Biochemist: The target is uL22c, a protein of the large subunit of the chloroplast ribosome.

Its sequence is: MILSLNSPNVAVPTAKYIRMSPSKIQRVLNQIRGKSYKESLMILEFMPYAACKPVLQAVQSAGANAQHNKGINKNDLVVSLASVDNGPVLRRFRPRAQGRGFKIQKFTSHIRIGVQKQVNF

The starting design, an 80-residue minibinder, is: SYSKEMVLIAISMLLKALGVPLEDIKTPEELRRNLRRWFEMVFGPDEEEEEEDDEAIQRQVEERIDKLVRLWAKIKREEQ

Structure prediction before any mutation:
Amino acid sequence: MILSLNSPNVAVPTAKYIRMSPSKIQRVLNQIRGKSYKESLMILEFMPYAACKPVLQAVQSAGANAQHNKGINKNDLVVSLASVDNGPVLRRFRPRAQGRGFKIQKFTSHIRIGVQKQVNF
Amino acid sequence: SYSKEMVLIAISMLLKALGVPLEDIKTPEELRRNLRRWFEMVFGPDEEEEEEDDEAIQRQVEERIDKLVRLWAKIKREEQ
């Protein structure tokens, strides 16, 4: 009760090399930013993309770290940081056309998930 | 092992992103239409890149929607 304020995030795990484009994963992160820990897990559980599993795991890790390191009840946590950065792009070219001659590009993303104690009242 | 509270919270949060109160949903068909809108908003086509396994994703989306609608309908029947 006396000291519970953590103005920046309590824990900020990352997930790297997610096989989803930065724009798509940004739309996923928009659904959980500002939500409570419990709410964000519920939303992510219904996501159909396997690539969303690392996002779910990052949120869970943030919650576990906050509880283990600071003793903060997971029910008191809010996802306060959900950001994405570009990851590597895999590009390949066929040296000589086999009738299709084109680029193959696969985008990846890195994310950061931060939680903080919801300081109300 | 989904609790009633868990299902209603999940559905309510998805509908909130569309500005639709859960109380406005009266039929399973209404719920299904709105859930499809939410999934299209989040997982709809992206012009930046071609998404792989689009058919597989659509099947998973429909499976999630079907599950949520069934659970919602069960809850409503038990509340009668």

Where does it sit?

Structural biologist: On a mostly helical site. The target offers a nonpolar patch of Val28, Met42, Ile43, Phe46, Met47 and Pro48, with polar residues such as Ser23, Lys24, Arg27 and Gln31 alongside. Every structure and outcome here is a computed prediction, and none comes from an experiment.

Biochemist: The first round is M13L. How does it compare with the start?

Structural biologist: It is predicted to stabilize the complex, so this variant becomes the parent, the best design so far and the base for further substitutions. In binder helix 1, Leu13 lies against target Lys35, Glu39 and Ile43, just as methionine does, while binder Arg64 gains contact with target Pro48. The less flexible leucine may fill the same space at a smaller cost in lost motion.

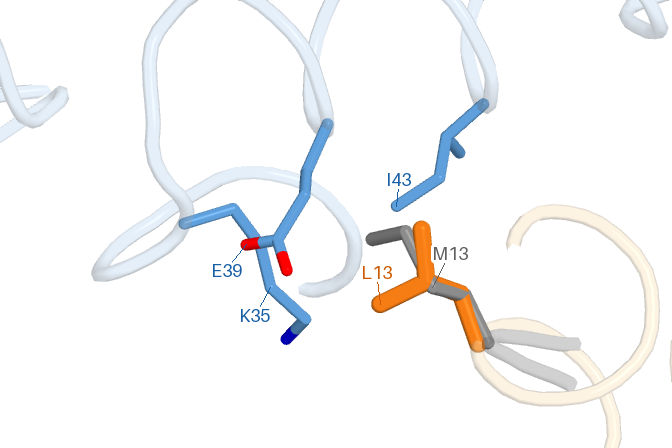
M13L beside target Lys35, Glu39 and Ile43, with the old side chain gray, the new one orange and target residues blue. Dashes in these pictures mark polar contacts in a single prediction; the discussion ignores those that don't recur across predictions.

Biochemist: What about E48V, in the loop after helix 2?

Structural biologist: Predicted stability is about the same, and the parent stays. Binder Glu48 only grazes target Ser23, and valine grazes Ser23 and Phe107, so neither seems engaged enough to matter.

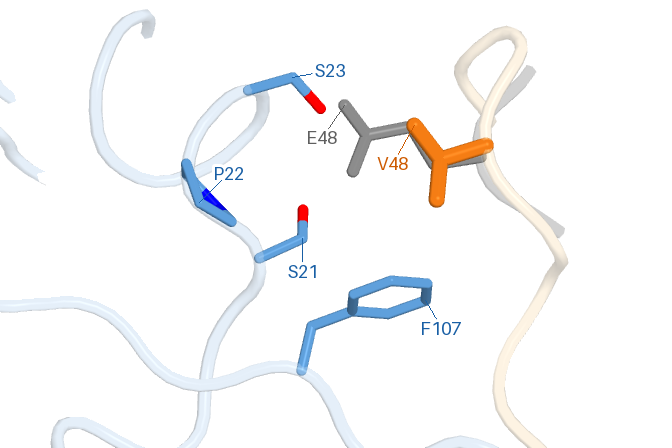
E48V near target Ser21, Pro22, Ser23 and Phe107.

Biochemist: And I57V, in helix 3?

Structural biologist: It is predicted to leave the complex about as stable, so isoleucine is kept. Binder Ile57 rests on target Tyr49, and valine, one carbon smaller, meets both Tyr49 and Pro48. Either branched side chain appears adequate.

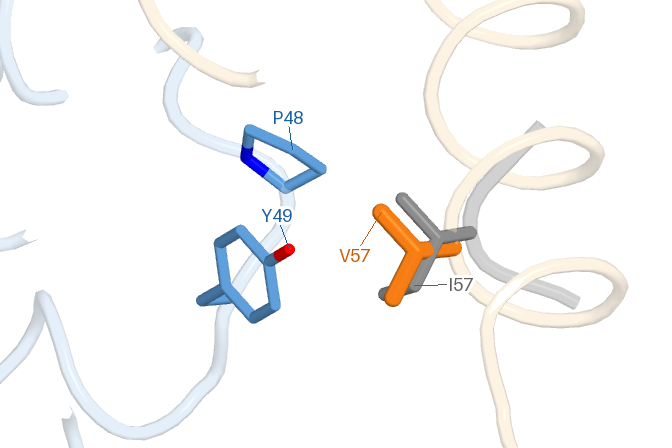
I57V with target Pro48 and Tyr49.

Biochemist: What does W38N do in helix 2?

Structural biologist: It is predicted to destabilize the complex greatly and is dropped. Binder Trp38 hydrogen-bonds to target Gln31 and lies against Gln31, Ile43 and Met47. With asparagine, the binder cannot be placed reliably. A small amide can still form hydrogen bonds, but presumably cannot replace the ring's broad nonpolar surface.

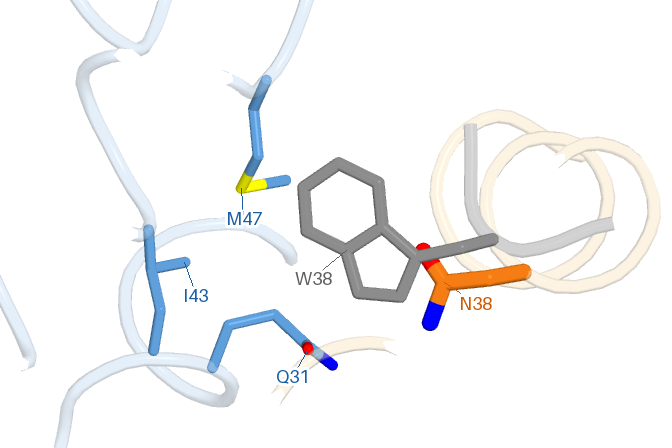
W38N with target Gln31, Ile43 and Met47.

Biochemist: How does W38V/P45E fare?

Structural biologist: The pair is predicted to destabilize the complex, so the parent stands. No dependable arrangement emerges for this variant. Valine is nonpolar but probably too short to cover tryptophan's patch. In the parent, binder Pro45 only brushes target Arg27, yet replacing it could loosen its loop, so either substitution may contribute.

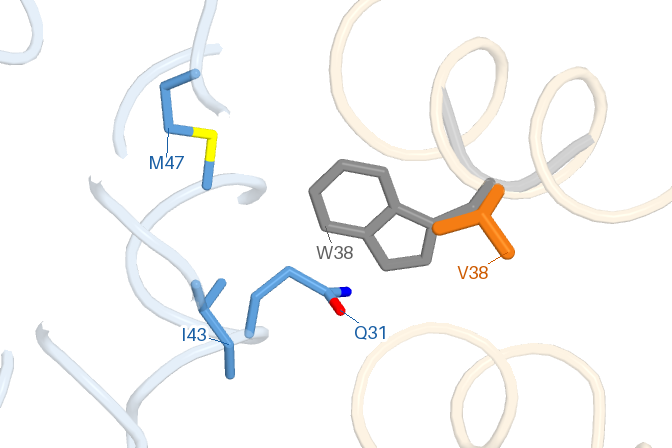
W38V laid onto the parent's pose, with target Gln31, Ile43 and Met47.

Biochemist: What happens with Y2R, near the binder's amino terminus?

Structural biologist: The prediction is essentially unchanged, and tyrosine stays. Binder Tyr2 touches and hydrogen-bonds to target Glu45, whereas arginine finds no lasting partner despite its complementary charge. Elsewhere, binder Glu49 gains a salt bridge to target Lys24, which may offset the loss.

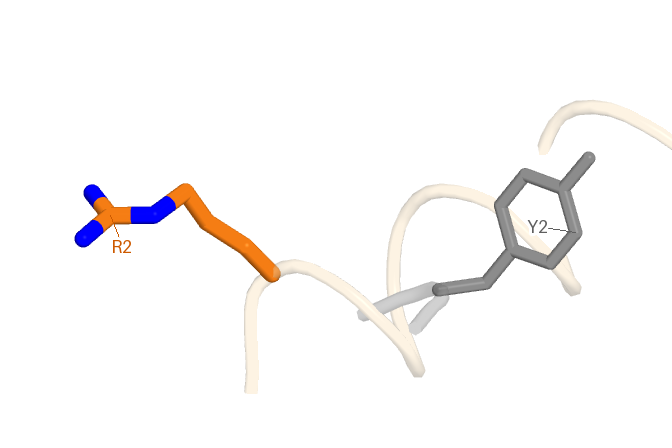
Y2R, with the old binder laid onto the new pose.

Biochemist: The next round combines M41Q/Q60F.

Structural biologist: Together they are predicted to destabilize the complex, and neither is kept. The backbone of binder Met41, in helix 2, hydrogen-bonds to target Arg27, which Gln41 hardly reaches. In helix 3, Phe60 sits on target Pro48 as glutamine does, and binder Tyr2 gains contact with target Phe46. The lost hydrogen bond is a plausible cause, but the two effects cannot be separated.

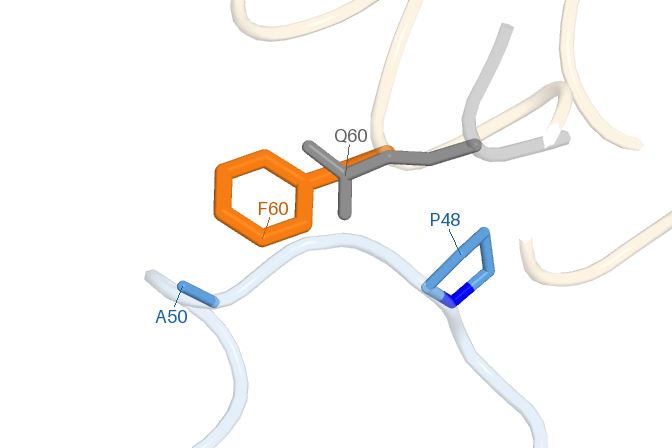
Q60F with target Pro48 and Ala50.

Biochemist: And F43V/G44E, where helix 2 runs into the loop?

Structural biologist: This pair is predicted to destabilize the complex severely, so it is discarded. Binder Phe43 nestles among target Val28, Met47, Pro48, Tyr49 and Cys52, and the backbone of binder Gly44 hydrogen-bonds to target Arg27. The variant's placement is too uncertain to read. Valine may leave the hydrophobic pocket underfilled, and glutamate may resist a turn that glycine makes easily.

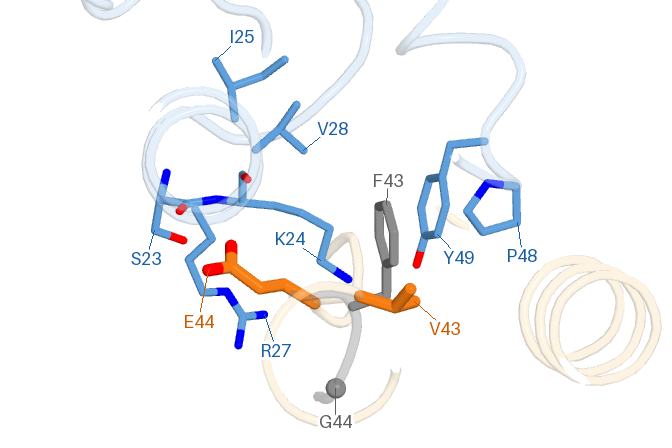
F43V/G44E laid onto the parent's pose, with target residues including Lys24, Arg27, Val28, Pro48 and Tyr49.

Biochemist: What about the neighbor in helix 2, with V42Q?

Structural biologist: On its own it is predicted to destabilize the complex greatly, and valine remains. Binder Val42 presses against target Val28 and Gln31 while its backbone hydrogen-bonds to target Arg27. The glutamine variant has no trustworthy bound structure. My inference is that a longer, polar side chain fits poorly where the chains approach so closely.

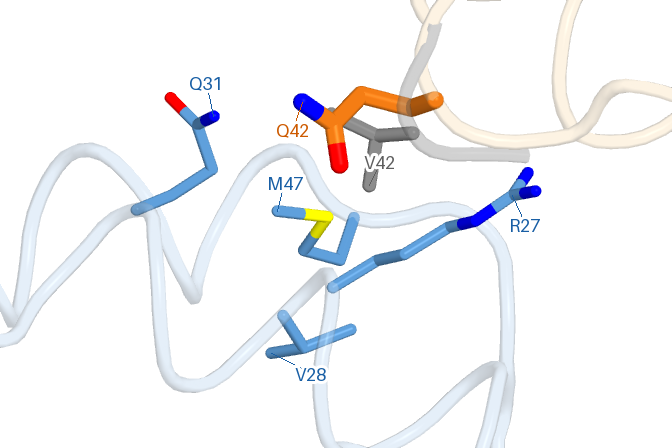
V42Q with target Arg27, Val28, Gln31 and Met47.

Biochemist: How does F39R/E48A come out?

Structural biologist: It is predicted to destabilize the complex and is set aside. In the parent, binder Phe39 of helix 2 only skims target Phe46 and Pro48, and binder Glu48 skims target Ser23. Those contacts explain little, and the variant cannot be positioned with confidence. Since binder position 48 tolerates valine, I suspect the arginine, whose charge could disturb the binder's own packing, but it is never tried alone.

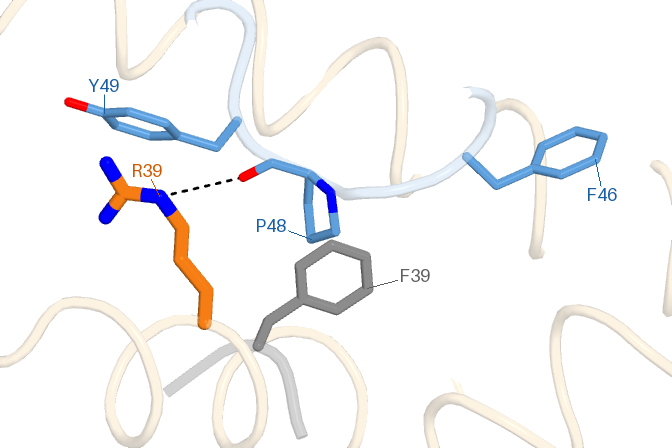
F39R with target Phe46, Pro48 and Tyr49.

Biochemist: What is the effect of D46L/E51D?

Structural biologist: It is predicted neither to stabilize nor to destabilize the complex appreciably, so the parent holds. In the binder's loop, Asp46 hydrogen-bonds to target Ser23 and forms a salt bridge with Arg27. Leucine does neither, and binder Gly44 also loses its backbone bond to Arg27. However, Asp51 in helix 3 pairs with target Lys106, where glutamate has no regular partner, and binder Val42 gains contact with target Met47. The gains and losses may cancel.

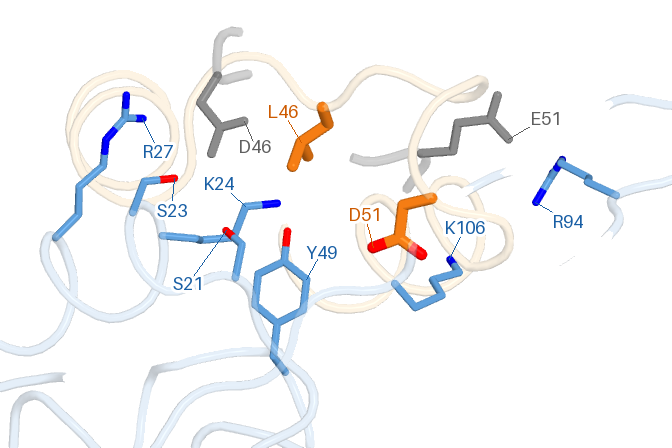
D46L/E51D with target residues including Ser23, Lys24, Arg27 and Lys106.

Biochemist: And W38F/R64Q?

Structural biologist: This pair is predicted to stabilize the complex greatly, and both join M13L in the parent. Binder Phe38 still lies on target Gln31 and Met47, though without tryptophan's hydrogen bond or its contact with Ile43. In helix 3, Gln64 keeps arginine's hydrogen bond to the backbone of target Phe46 and its contact with Pro48, but no longer packs against Phe46.

Binder Tyr2 now meets that phenylalanine, and target Lys24 gains a backbone hydrogen bond with binder Gly44 and a salt bridge with binder Asp46. A smaller aromatic ring might let the binder settle more comfortably, though this round alone cannot divide the credit.

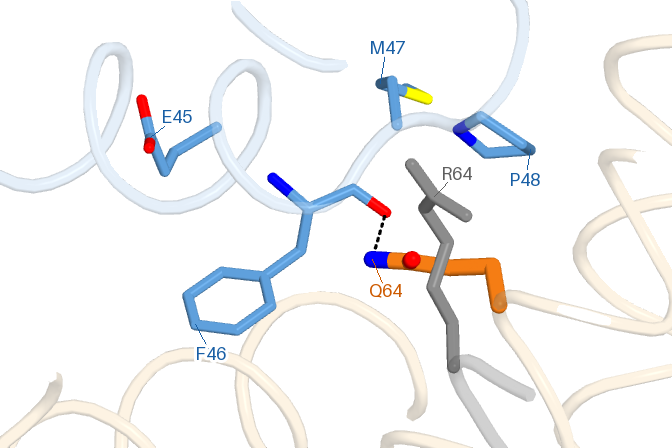
R64Q with target Glu45, Phe46, Met47 and Pro48.

Biochemist: What does D53L do, early in helix 3?

Structural biologist: It is predicted to stabilize the complex and is carried forward. Binder Asp53 has no persistent contact with the target, whereas leucine reaches target Met20, as binder Glu49 now does too. Covering that methionine probably extends the hydrophobic interface.

The center also shifts. Binder Phe39 gains target Met47, binder Phe43 trades target Tyr49 and Cys52 for Ala51, and binder Gly44 loses its bond to target Lys24.

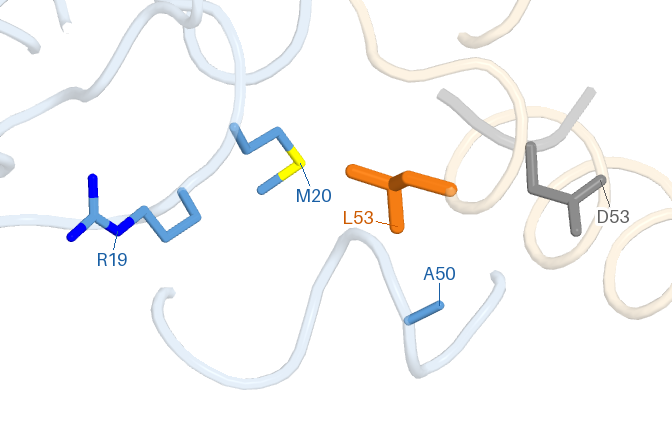
D53L near target Arg19, Met20 and Ala50, with the old binder laid onto the new pose.

Biochemist: Q64R puts the arginine back. What follows?

Structural biologist: Predicted stability hardly moves, so Gln64 stays. Both side chains lie against target Phe46 and Met47 and hydrogen-bond to the Met47 backbone. Arginine lacks glutamine's bond to the backbone of target Glu45, and target Arg27 loses its polar links to binder Val42 and Asp46. This indifference suggests that W38F supplies most of the earlier pair's gain, although the parent now also carries Leu53.

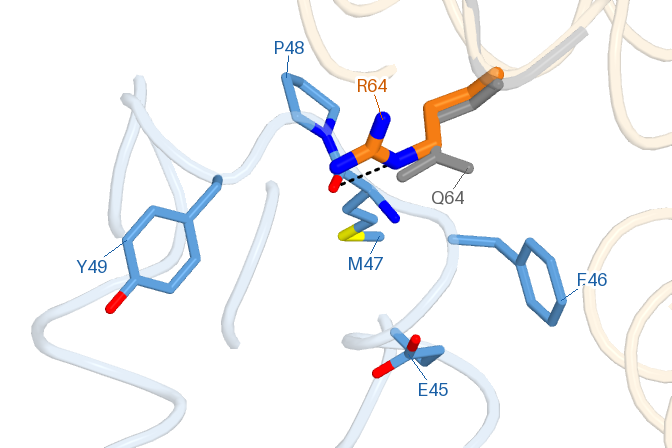
Q64R with target Glu45, Phe46, Met47, Pro48 and Tyr49.

Biochemist: Back in helix 1, what about L13K?

Structural biologist: It is predicted to destabilize the complex sharply, and leucine is retained. Binder Leu13 contacts target Glu39, Met42 and Ile43. Lysine keeps Glu39 and Ile43, even forming a salt bridge with the glutamate, but loses Met42.

Binder Tyr2 also loses its hydrogen bond to target Glu45, and binder Asp46 its salt bridge to target Arg27, while binder Gln64 switches a backbone partner from target Met47 to Phe46. The new ion pair apparently cannot repay the cost of putting a charge on a largely nonpolar surface.

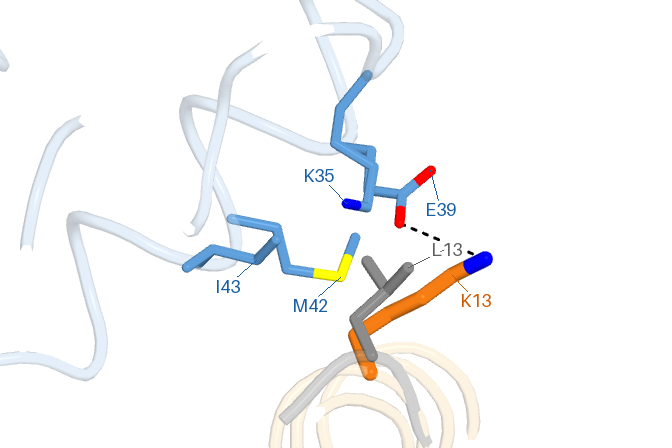
L13K with target Lys35, Glu39, Met42 and Ile43.

Biochemist: How does the loop respond to E49I?

Structural biologist: The complex is predicted to be about as stable, and the parent is unchanged. Binder Glu49 touches target Met20, Ser21 and Lys24 and hydrogen-bonds to Ser21. Isoleucine lies on target Phe107 instead. Binder Leu53 and Ile57 lose target Met20 and Lys24 respectively, while binder Phe43 regains target Cys52. The loop may have alternative arrangements of similar worth.

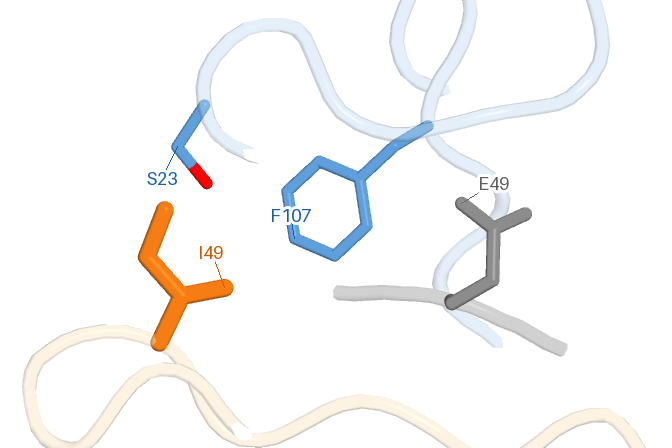
E49I near target Ser23 and Phe107, with the old binder laid onto the new pose.

Biochemist: And I9T, in helix 1?

Structural biologist: It is predicted to be roughly neutral and is not adopted. Threonine touches target Met42 as isoleucine does, perhaps through its methyl group. The salt bridge from binder Asp46 to target Arg27 disappears, again with no evident penalty.

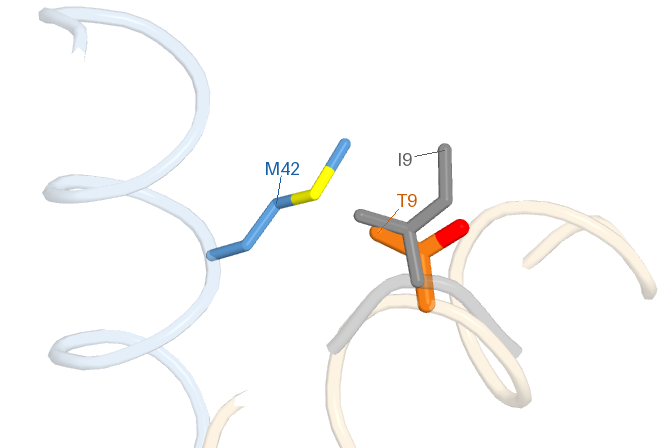
I9T with target Met42.

Biochemist: What does L53V give?

Structural biologist: No real change in predicted stability, so leucine stays. Valine loses contact with target Met20. Binder Phe39 loses target Pro48 and binder Asp46 its bond to target Ser21, while binder Phe43 swaps target Ala51 for Cys52 and binder Met41 gains a backbone bond to target Arg27.

Touching Met20 therefore cannot be the whole explanation for D53L. Removing aspartate, which is charged and a poor helix former, may matter more, but the contacts do not settle it.

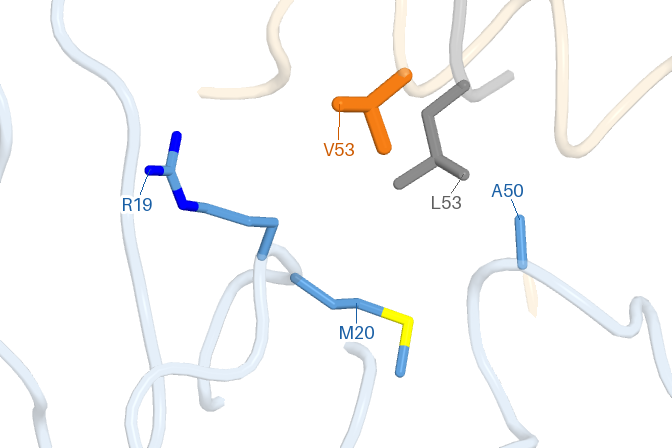
L53V with target Arg19, Met20 and Ala50.

Biochemist: Which design ranks highest overall?

Structural biologist: The one carrying M13L/W38F/D53L/R64Q. It is predicted to form a far more stable complex than the start, and its interface is modelled with confidence.

Its sequence is: SYSKEMVLIAISLLLKALGVPLEDIKTPEELRRNLRRFFEMVFGPDEEEEEELDEAIQRQVEEQIDKLVRLWAKIKREEQ

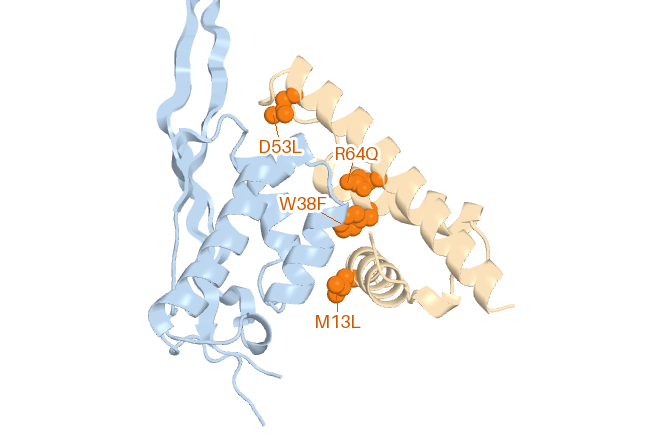
The whole final complex, with the target pale blue, the binder pale orange and side chains that differ from the start as orange spheres.

Biochemist: So what does this target want from a binder?

Structural biologist: The predictions favor a nonpolar center on binder helix 2. That means an aromatic ring at 38, apparently best as phenylalanine, against target Gln31 and Met47, and a compact valine at 42 against target Val28. They also favor keeping binder Phe39, Phe43 and Gly44, though that evidence comes from paired substitutions.

On the flanks, they favor leucine at binder position 13, over target Met42 and Ile43, and leucine or valine in place of aspartate at 53. Helix 3 covers target Phe46 and Pro48, with either glutamine or arginine serving at binder position 64. Binder positions 2, 9, 48, 49 and 57 tolerate the single substitutions tried, and the loop's salt bridges appear exchangeable.

The predictions argue most strongly against bringing polar or charged side chains onto the target's nonpolar patch, such as asparagine at binder position 38, glutamine at 42 or lysine at 13, even when a salt bridge comes with the change.